# Nanobody design against a Flavobacteriaceae NIPSNAP protein

Target, the NIPSNAP protein from Flavobacteriaceae: MITCHLKYIIDPYQLAAFEDYSKRWIKIVNRLGGQHHGYFMPSEGANNIAYALFSFPSFADYENYRKKMFSKDDKECVEAFKIAEDTRCIISYERNFLRPVFE

Starting nanobody, numbered sequentially along the chain: EVQLVESGGGVVQPGGSLRLSCAASGFTDDDGSMYWYRQAAGIERELIASITYEGDTTYVKSVKGRFTISRDNSENTMYLQMNSLRAEDTGLYYCAKADWIDDSSSDSEFPFVLYWGQGTLVTVSS

Modelled complex:
Amino acid sequence: MITCHLKYIIDPYQLAAFEDYSKRWIKIVNRLGGQHHGYFMPSEGANNIAYALFSFPSFADYENYRKKMFSKDDKECVEAFKIAEDTRCIISYERNFLRPVFE
Amino acid sequence: EVQLVESGGGVVQPGGSLRLSCAASGFTDDDGSMYWYRQAAGIERELIASITYEGDTTYVKSVKGRFTISRDNSENTMYLQMNSLRAEDTGLYYCAKADWIDDSSSDSEFPFVLYWGQGTLVTVSS
Repeated sequence: MITCHLKYIIDPYQLAAFEDYSKRWIKIVNRLGGQHHGYFMPSEGANNIAYALFSFPSFADYENYRKKMFSKDDKECVEAFKIAEDTRCIISYERNFLRPVFE
Repeated sequence: EVQLVESGGGVVQPGGSLRLSCAASGFTDDDGSMYWYRQAAGIERELIASITYEGDTTYVKSVKGRFTISRDNSENTMYLQMNSLRAEDTGLYYCAKADWIDDSSSDSEFPFVLYWGQGTLVTVSS
């Protein structure tokens, strides 16, 4: 099992757009064979940093997910990505893959 | 080859008008959103206006009501009509356009890439 950690630098004037983006991606990841652990929006502290965590059984499953998420045939993915394109809510991101530890 | 070519910059008096154009060519997908950015000396480039393929527009507060973004999808060209120009509007104006690239093997989190023009200089002075 692998866990993807995303740190987002977001436009603080586009938090509503990023939240819509986030809710869509929770559903999409779960549909495409992952387990989404949630998006974590600014609360106290910095007003422009958000995080997301989701897992796949293997890197091969993650690669299949990427093929599907980049497909123009998947309307849900296209609509979610259009939010980021149209609003420029995501300024930058950092993605790391982690090995989860249980118990 | 992807190209964005801006034109229409120049010197104008305060209260004057200019119309910028940006011709796009060589894009994989022509239906990406287009943007105008502005960079004043010593300042980071700022987004000032955007337009989707469907014609939905956004503006930053400092230009809303004075600037009008438009696009002609048949000519793959975007325009910025700038009215009531002020000294603080002086800067280098960049055209940008999203291109949707189906490359799931890349490191990108997004299926789109932003391309940039060379910029056109606007100077507002008496």

All structures and binding outcomes here were predicted by a computer model, and none was measured.

1. The first mutation was W100D, in CDR3. The binder's Trp100 lay against target Lys72, Val78 and Phe81 and hydrogen-bonded to Glu85. The design was predicted to bind worse than the start, which remained the working design. Asp100 made only a salt bridge to target Lys72, while binder Asp29 lost its own bridge to that lysine and binder Ser104 lost target Arg66 and Lys67. A charge pair apparently could not replace a broad ring resting on the target helix.

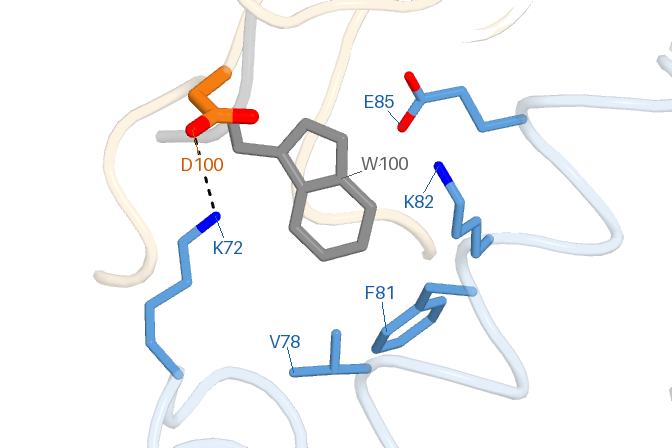
W100D, with the old side chain in gray, the new one in orange, and target Lys72, Val78, Phe81 and Glu85 in blue. Throughout, dashed lines are the polar contacts of just the one model drawn; only those that persist from model to model count as bonds in the text.

2. D31Y and E109F were made together. Asp31 in CDR1 only grazed target Lys72 and Lys82. Glu109 in CDR3 touched target Leu6 and Tyr93, bonded to Tyr93 through its backbone, and formed a salt bridge with Arg95. This design ranked lower. Tyr31 remained peripheral. Phe109 kept the Leu6 and Tyr93 contacts and reached target Tyr8, but the bridge was gone, and binder Phe110 lost target Tyr21. The added nonpolar contact probably did not repay those losses.

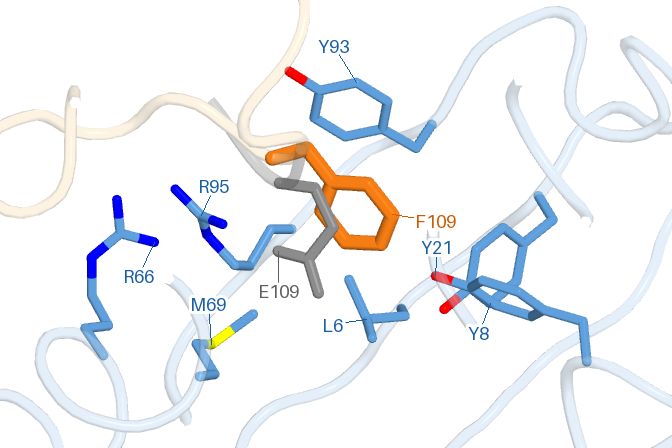
E109F among target Leu6, Tyr8, Tyr21, Tyr93 and Arg95.

3. This design combined Y35F, A98R, D103I and F112V. The binder's Tyr35 hydrogen-bonded to the backbone of target Glu85 and leaned on Arg88. In CDR3, Ala98 touched target Glu85, Asp103 brushed Phe70, and Phe112 covered Phe81, Ala84 and Glu85. Predicted binding was far weaker, and the model could not place the binder reliably. Losing the Tyr35 hydroxyl or the Phe112 ring, or crowding position 98, could each have contributed.

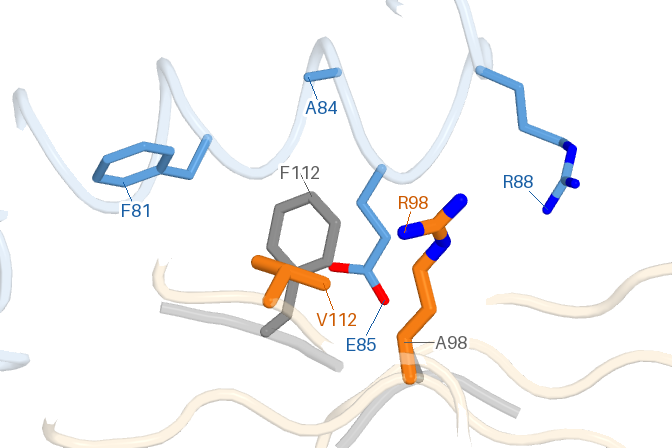
F112V and A98R beside target Phe81, Ala84, Glu85 and Arg88.

4. T58I changed a CDR2 threonine that had no lasting contact with the target. The result was expected to be a stronger binder and became the working design. Ile58 rested against target Thr87. Its longer, nonpolar side chain probably extended the interface by reaching surface that threonine had left uncovered.

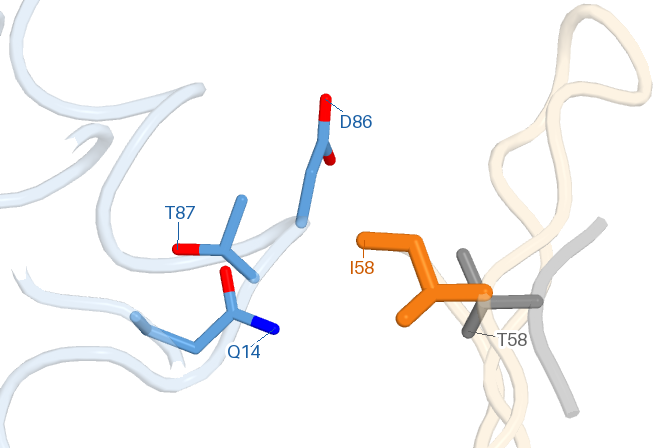
T58I near target Gln14, Asp86 and Thr87.

5. W100L, D102M, S108M and F110I all fell in CDR3. Trp100 spanned target Lys72, Val78, Phe81, Lys82 and Glu85, Asp102 skimmed target Phe70, and the Ser108 backbone bonded to target Arg66. Phe110 sat among target Tyr21, Phe81, Ala84, Ile90 and Tyr93. The design was far inferior by the score, with no dependable binding geometry. Exchanging both aromatic rings for smaller aliphatic groups was a plausible cause, though the mutations could not be judged separately.

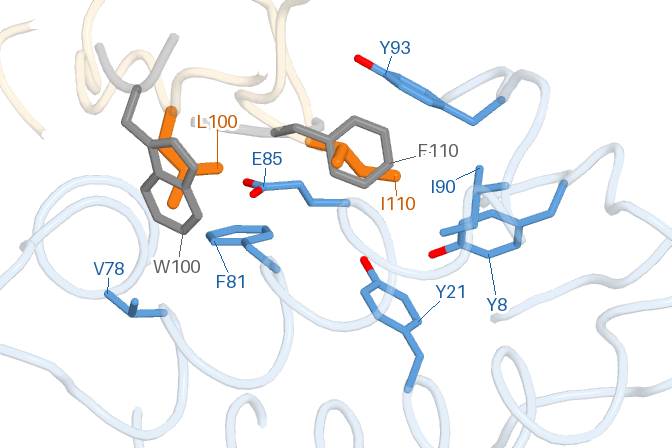
F110I and W100L with target Tyr21, Val78, Phe81, Glu85, Ile90 and Tyr93.

6. Next came T52S, A98I, S104E and P111G. The binder's Thr52 touched target Asp86, and its Ala98 touched Glu85. In CDR3, Ser104 met target Arg66, Lys67 and Phe70, and Pro111 lay against target Phe70 and Phe81. This design ranked far lower, and its position on the target was uncertain. Among several possible causes, glycine at 111 would both remove a nonpolar ring and loosen the loop.

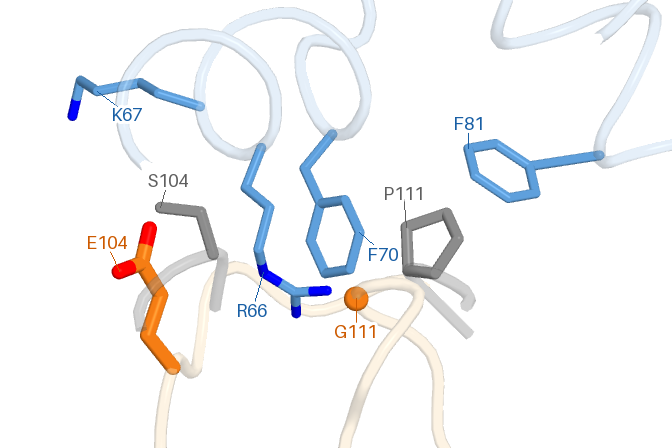
S104E and P111G, overlaid on the earlier design's pose, with target Arg66, Lys67, Phe70 and Phe81.

7. F110V was made alone. The binder's Phe110 occupied the pocket formed by target Tyr21, Phe81, Ala84, Ile90 and Tyr93. The design was predicted to bind worse. Of those residues Val110 reached only Phe81, and a new hydrogen bond from binder Ser108 to target Tyr93 did not make up the difference. Valine is hydrophobic too, so the pocket seemed to need the size and shape of the phenyl ring.

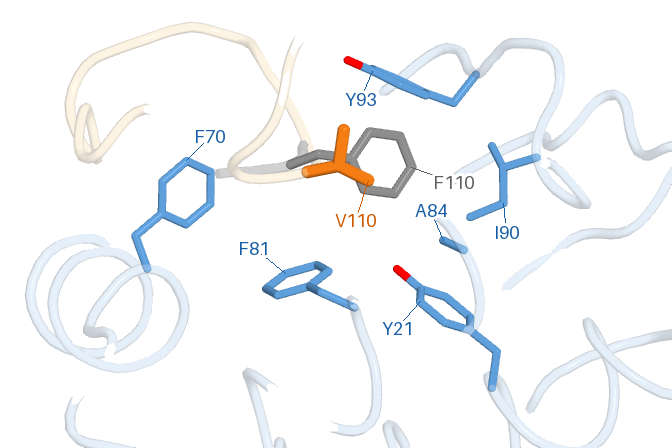
F110V among target Tyr21, Phe81, Ala84, Ile90 and Tyr93.

8. D31Q and S33L in CDR1 were joined with P111S and F112D in CDR3. Asp31 lay at the fringe of target Lys82 and Glu85, and Ser33 hydrogen-bonded to target Glu85 and Asp86. Pro111 and Phe112 together covered target Phe70, Phe81, Ala84 and Glu85. Predicted binding was much weaker, and no trustworthy complex emerged. Polar groups probably suited the aromatic patch poorly, and Asp112 would have brought a negative charge close to target Glu85.

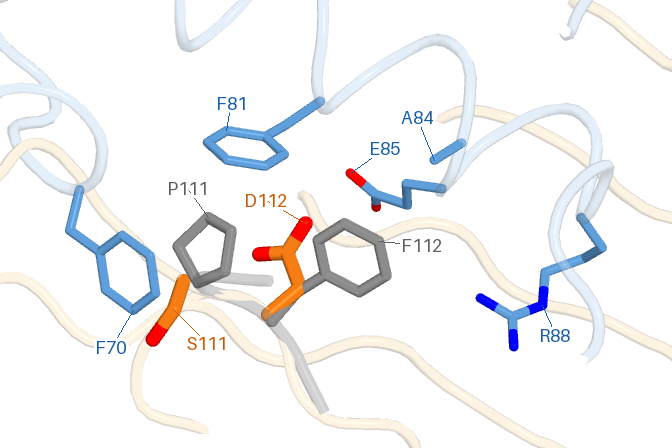
F112D and P111S, overlaid on the earlier design's pose, with target Phe70, Phe81, Ala84 and Glu85.

9. The mutations were T52D, A98V, W100K and D107T. Binder Thr52 and Ala98 touched target Asp86 and Glu85 respectively, and Trp100 covered the target surface around Val78 and Phe81. Binder Asp107 held target Arg95 by a backbone hydrogen bond and a salt bridge. The design was expected to be a far weaker binder, and its contacts could not be assigned with confidence. The missing indole, the missing charge at 107, or repulsion between binder Asp52 and target Asp86 may have been responsible.

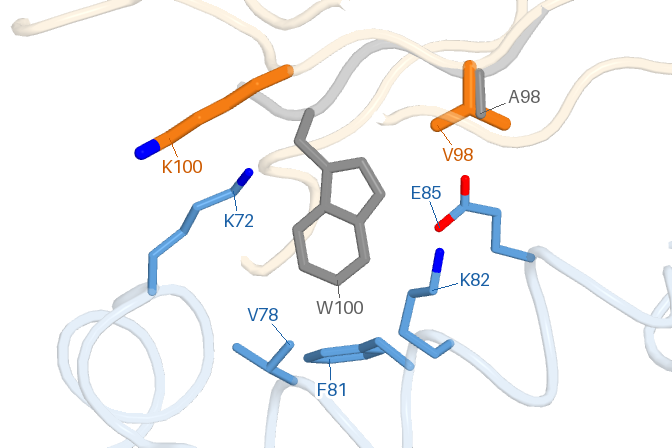
W100K and A98V, overlaid on the earlier design's pose, with target Lys72, Val78, Phe81, Lys82 and Glu85.

10. S108D and P111M were paired in CDR3. Ser108 bonded to target Arg66 through its backbone, and Pro111 rested on target Phe70 and Phe81. The design ranked far lower and gave no reliable pose. Methionine is nonpolar but lacks the backbone constraint of proline, so the loop may have lost its shape. An effect of Asp108 could not be excluded.

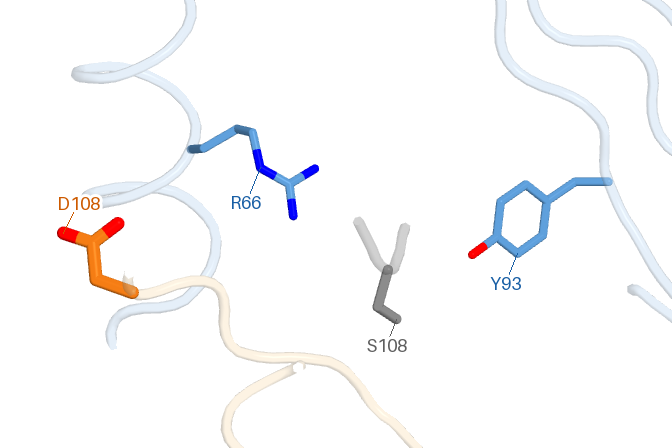
S108D, overlaid on the earlier design's pose, with target Arg66 and Tyr93.

11. G32R and A98S both lay near target Glu85, which Gly32 in CDR1 scarcely reached and Ala98 in CDR3 touched directly. The design was superior by the score and became the working design. Arg32 formed a salt bridge with Glu85, and Ser98 added a hydrogen bond to it. Binder Glu54 gained a bridge to target Lys82, while binder Ser33 released Glu85 and Trp100 released Lys82. Better polar pairing with Glu85 likely explained the gain, though neither mutation was tested alone.

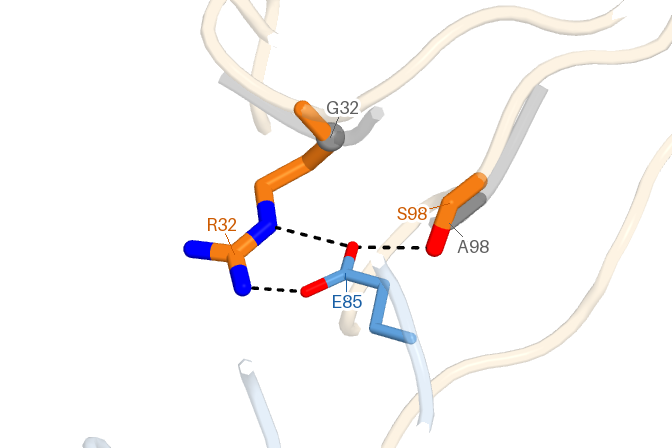
A98S and G32R around target Glu85.

12. D99Q, S104P, S105D and S106P were made in CDR3. In the working design, Asp99, Ser104 and Ser105 had no persistent target contact, and the Ser106 backbone bonded to target Arg66. The design was predicted to bind better, and all four mutations were carried forward. Pro104 settled on target Phe70 and Pro106 kept the Arg66 bond, while Gln99 and Asp105 found no steady partner. Binder Asp102 took over the bridge to target Lys72 from Asp29, and Phe110 regained target Ala84. Binder Glu54 lost target Lys82, and Trp100 lost Lys72. The prolines may have stiffened the loop in its bound shape, but their effect was not isolated.

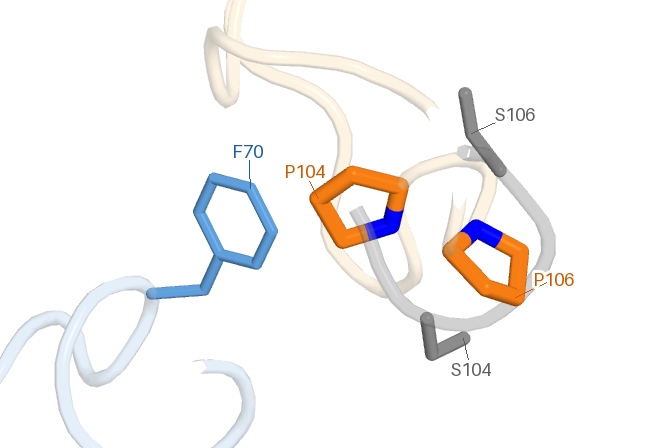
S104P and S106P near target Phe70.

13. T52Y was combined with S108V. Thr52 in CDR2 touched target Asp86, and Ser108 in CDR3 made its backbone bond to target Arg66. Predicted binding was weaker. Tyr52 and Val108 kept the same partners as the residues they replaced, so the contacts did not explain the decline.

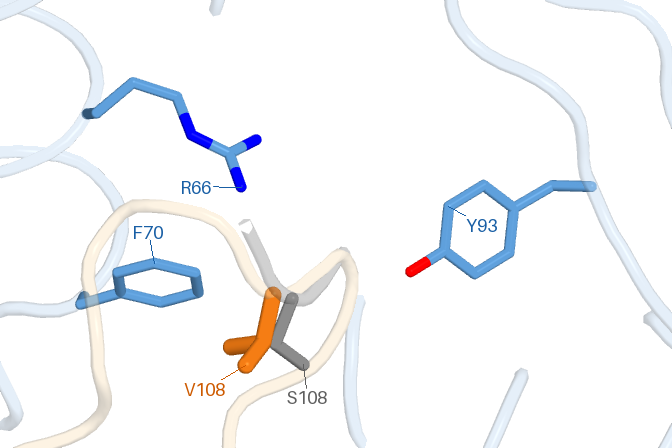
S108V with target Arg66, Phe70 and Tyr93.

14. S50N was combined with S108E. Ser50 in CDR2 only just reached target Asp86, and binder Ser108 still bonded to target Arg66. The design ranked about level with the working design, which was kept. Asn50 hydrogen-bonded to the Asp86 backbone, and Glu108 preserved the backbone bond to Arg66 without forming a salt bridge. That bond evidently did not require serine, and the new one may have merely replaced a bond to water.

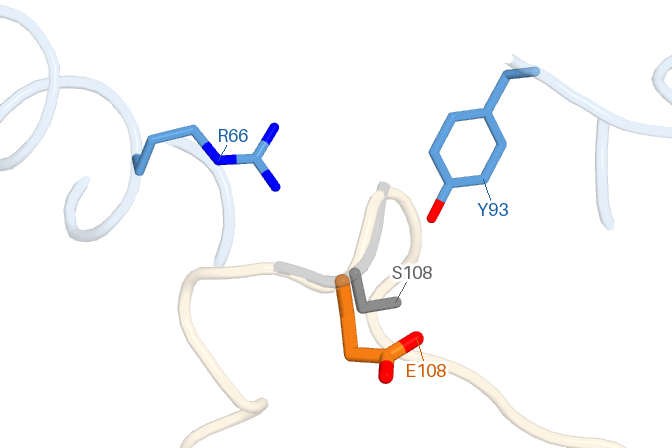
S108E with target Arg66 and Tyr93.

15. F110Y and P111F enlarged neighbouring CDR3 residues. Phe110 filled the pocket between target Tyr21, Phe81, Ala84, Ile90 and Tyr93, and Pro111 touched target Phe70 and Phe81. The design was predicted to bind far worse, and the model found no convincing placement for it. The pocket may have had no room or partner for a hydroxyl, or Phe111 may have distorted the loop.

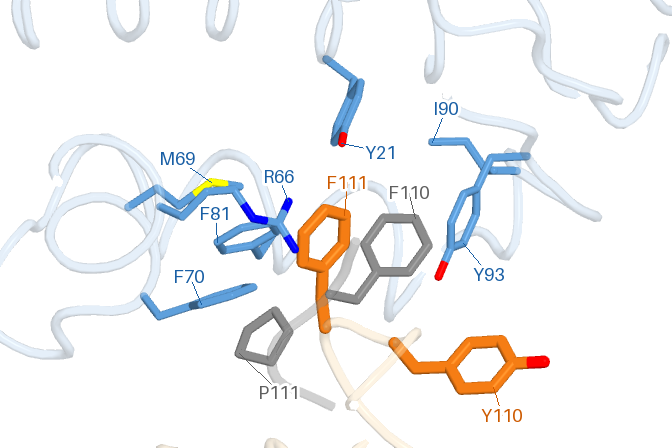
F110Y and P111F, overlaid on the earlier design's pose, with target Tyr21, Phe70, Phe81, Ile90 and Tyr93.

16. This design carried D56S, Q99E, P106S and F112W. Binder Asp56 and Gln99 had no regular target partners, the Pro106 backbone bonded to target Arg66, and Phe112 lay on target Phe81, Ala84 and Glu85. The design was inferior by the score. Ser56 and Glu99 stayed unengaged and Ser106 kept the bond, but Trp112 touched target Arg88 in place of Phe81. Binder Trp100 also lost Phe81 and Glu85, although it and Asp29 returned to target Lys72, and Pro104 gained a backbone bond to Arg66. The bulkier ring at 112 may have disturbed the fit around target Phe81.

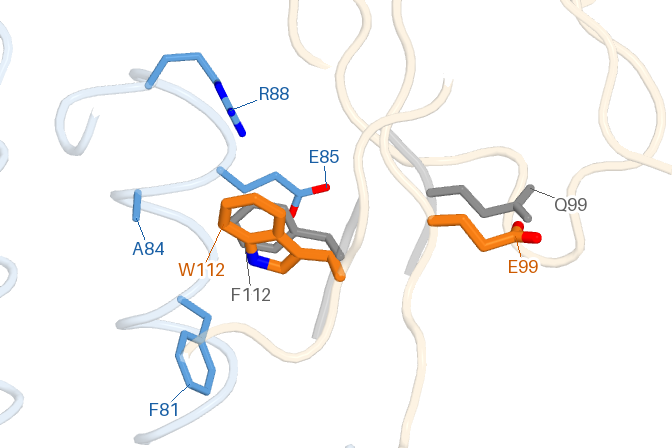
F112W and Q99E with target Phe81, Ala84, Glu85 and Arg88.

17. I58T and S98A restored two of the binder's starting residues. Ile58 touched target Gln14 and Thr87, and Ser98 hydrogen-bonded to target Glu85. The design ranked lower. Thr58 only grazed Gln14, and Ala98 touched Glu85 without bonding to it. Binder Arg32 and Ser33 gained contact with Glu85, while Trp100 no longer lay against it. The result agreed with the benefit of Ile58 in design 4, but left the share of Ser98 unresolved.

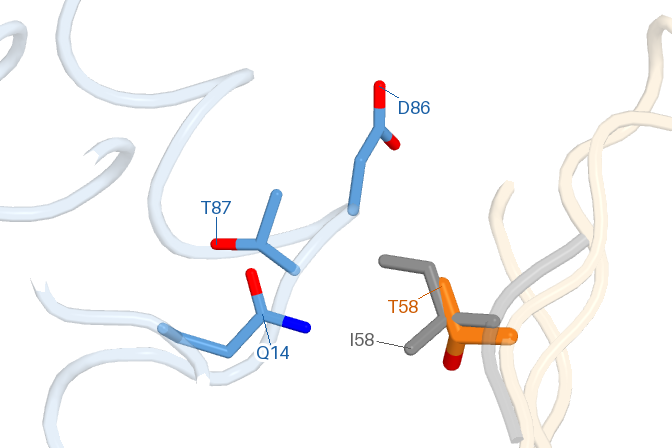
I58T near target Gln14, Asp86 and Thr87.

18. S50P and L114Y were made together. Ser50 in CDR2 had slight contact with target Asp86, and Leu114 in CDR3 leaned on target Arg88. The design was expected to be a weaker binder. Pro50 remained marginal, and Tyr114 kept Arg88 while bonding to the backbone of target Glu85. Binder Tyr37 gained a hydrogen bond to Arg88, but Ile58 lost target Thr87. Proline may have strained the strand leading into CDR2 enough to outweigh the added bonds.

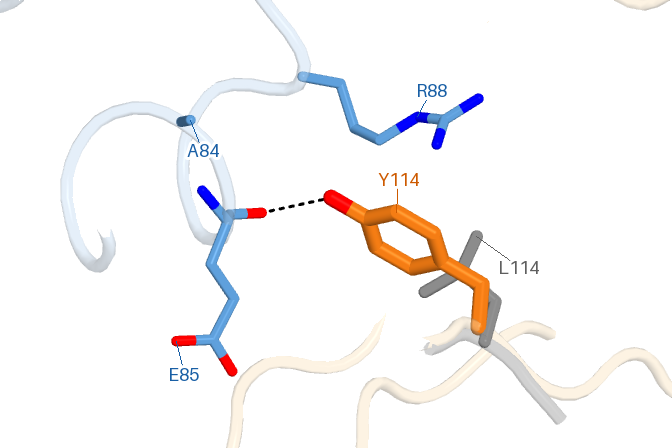
L114Y beside target Ala84, Glu85 and Arg88.

19. E109Y and F110H changed adjacent CDR3 residues. Glu109 formed salt bridges with target Arg66 and Arg95, touched Leu6 and Tyr93, and bonded to Tyr93 through its backbone. Phe110 sat in the target's largely aromatic pocket. Predicted binding was far weaker. Tyr109 touched only target Tyr93, and His110 only target Phe81. The loss of the charge pairs and a smaller, more polar ring at the pocket probably both mattered.

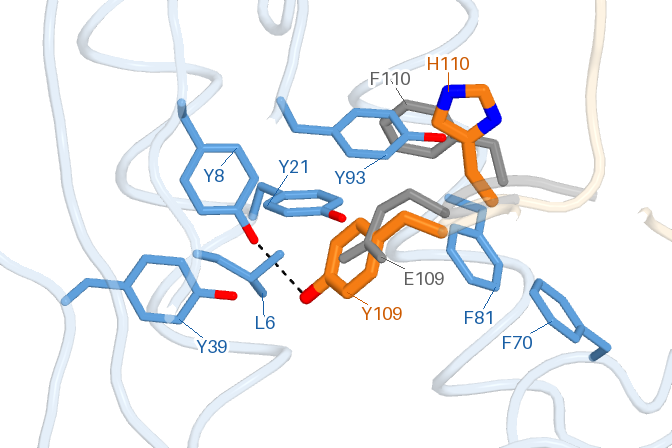
E109Y and F110H among target Leu6, Tyr8, Tyr21, Phe81 and Tyr93.

The best design overall was design 12, which carried G32R, T58I, A98S, D99Q, S104P, S105D and S106P. It was predicted to bind far better than the start, and its interface was modelled with confidence.

Final sequence: EVQLVESGGGVVQPGGSLRLSCAASGFTDDDRSMYWYRQAAGIERELIASITYEGDTIYVKSVKGRFTISRDNSENTMYLQMNSLRAEDTGLYYCAKSQWIDDPDPDSEFPFVLYWGQGTLVTVSS

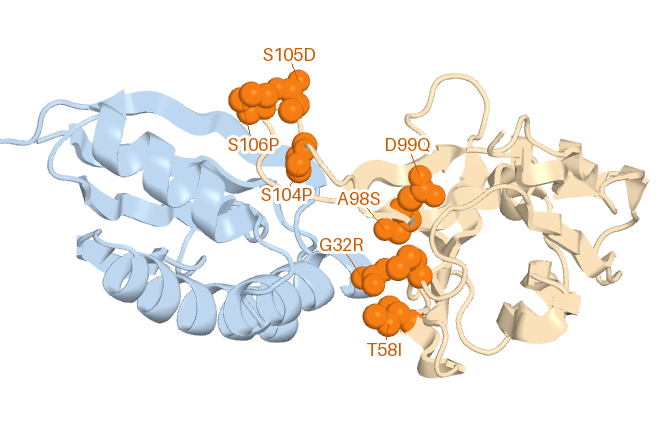
The whole final complex, with the target in pale blue, the binder in pale orange, and side chains that differ from the start as orange spheres.

The predictions favored a binder whose CDR3 covered the hydrophobic surface around target Phe81 with Trp100, Phe110, Pro111 and Phe112. Single mutations supported a large aromatic side chain at binder positions 100 and 110. The case for proline at 111 and phenylalanine at 112 came only from combined mutations, but every design that changed any of these four residues ranked lower, whether the replacement was smaller or larger.

Around that core, the predictions favored complementary polar groups: glutamate at binder position 109 facing target Arg66 and Arg95, and, as a pair, arginine at 32 and a small hydrogen-bond donor at 98 facing target Glu85. They also favored nonpolar isoleucine at binder position 58, beside target Gln14 and Thr87, and a CDR3 variant that included prolines at 104 and 106. Binder position 108 held target Arg66 through its backbone and kept that bond with several side chains.

By these predictions, the things to avoid were charged or polar replacements in the hydrophobic core, resizing its rings, and trading binder Glu109 for an aromatic residue. Extra hydrogen bonds at the rim did not by themselves ensure stronger predicted binding.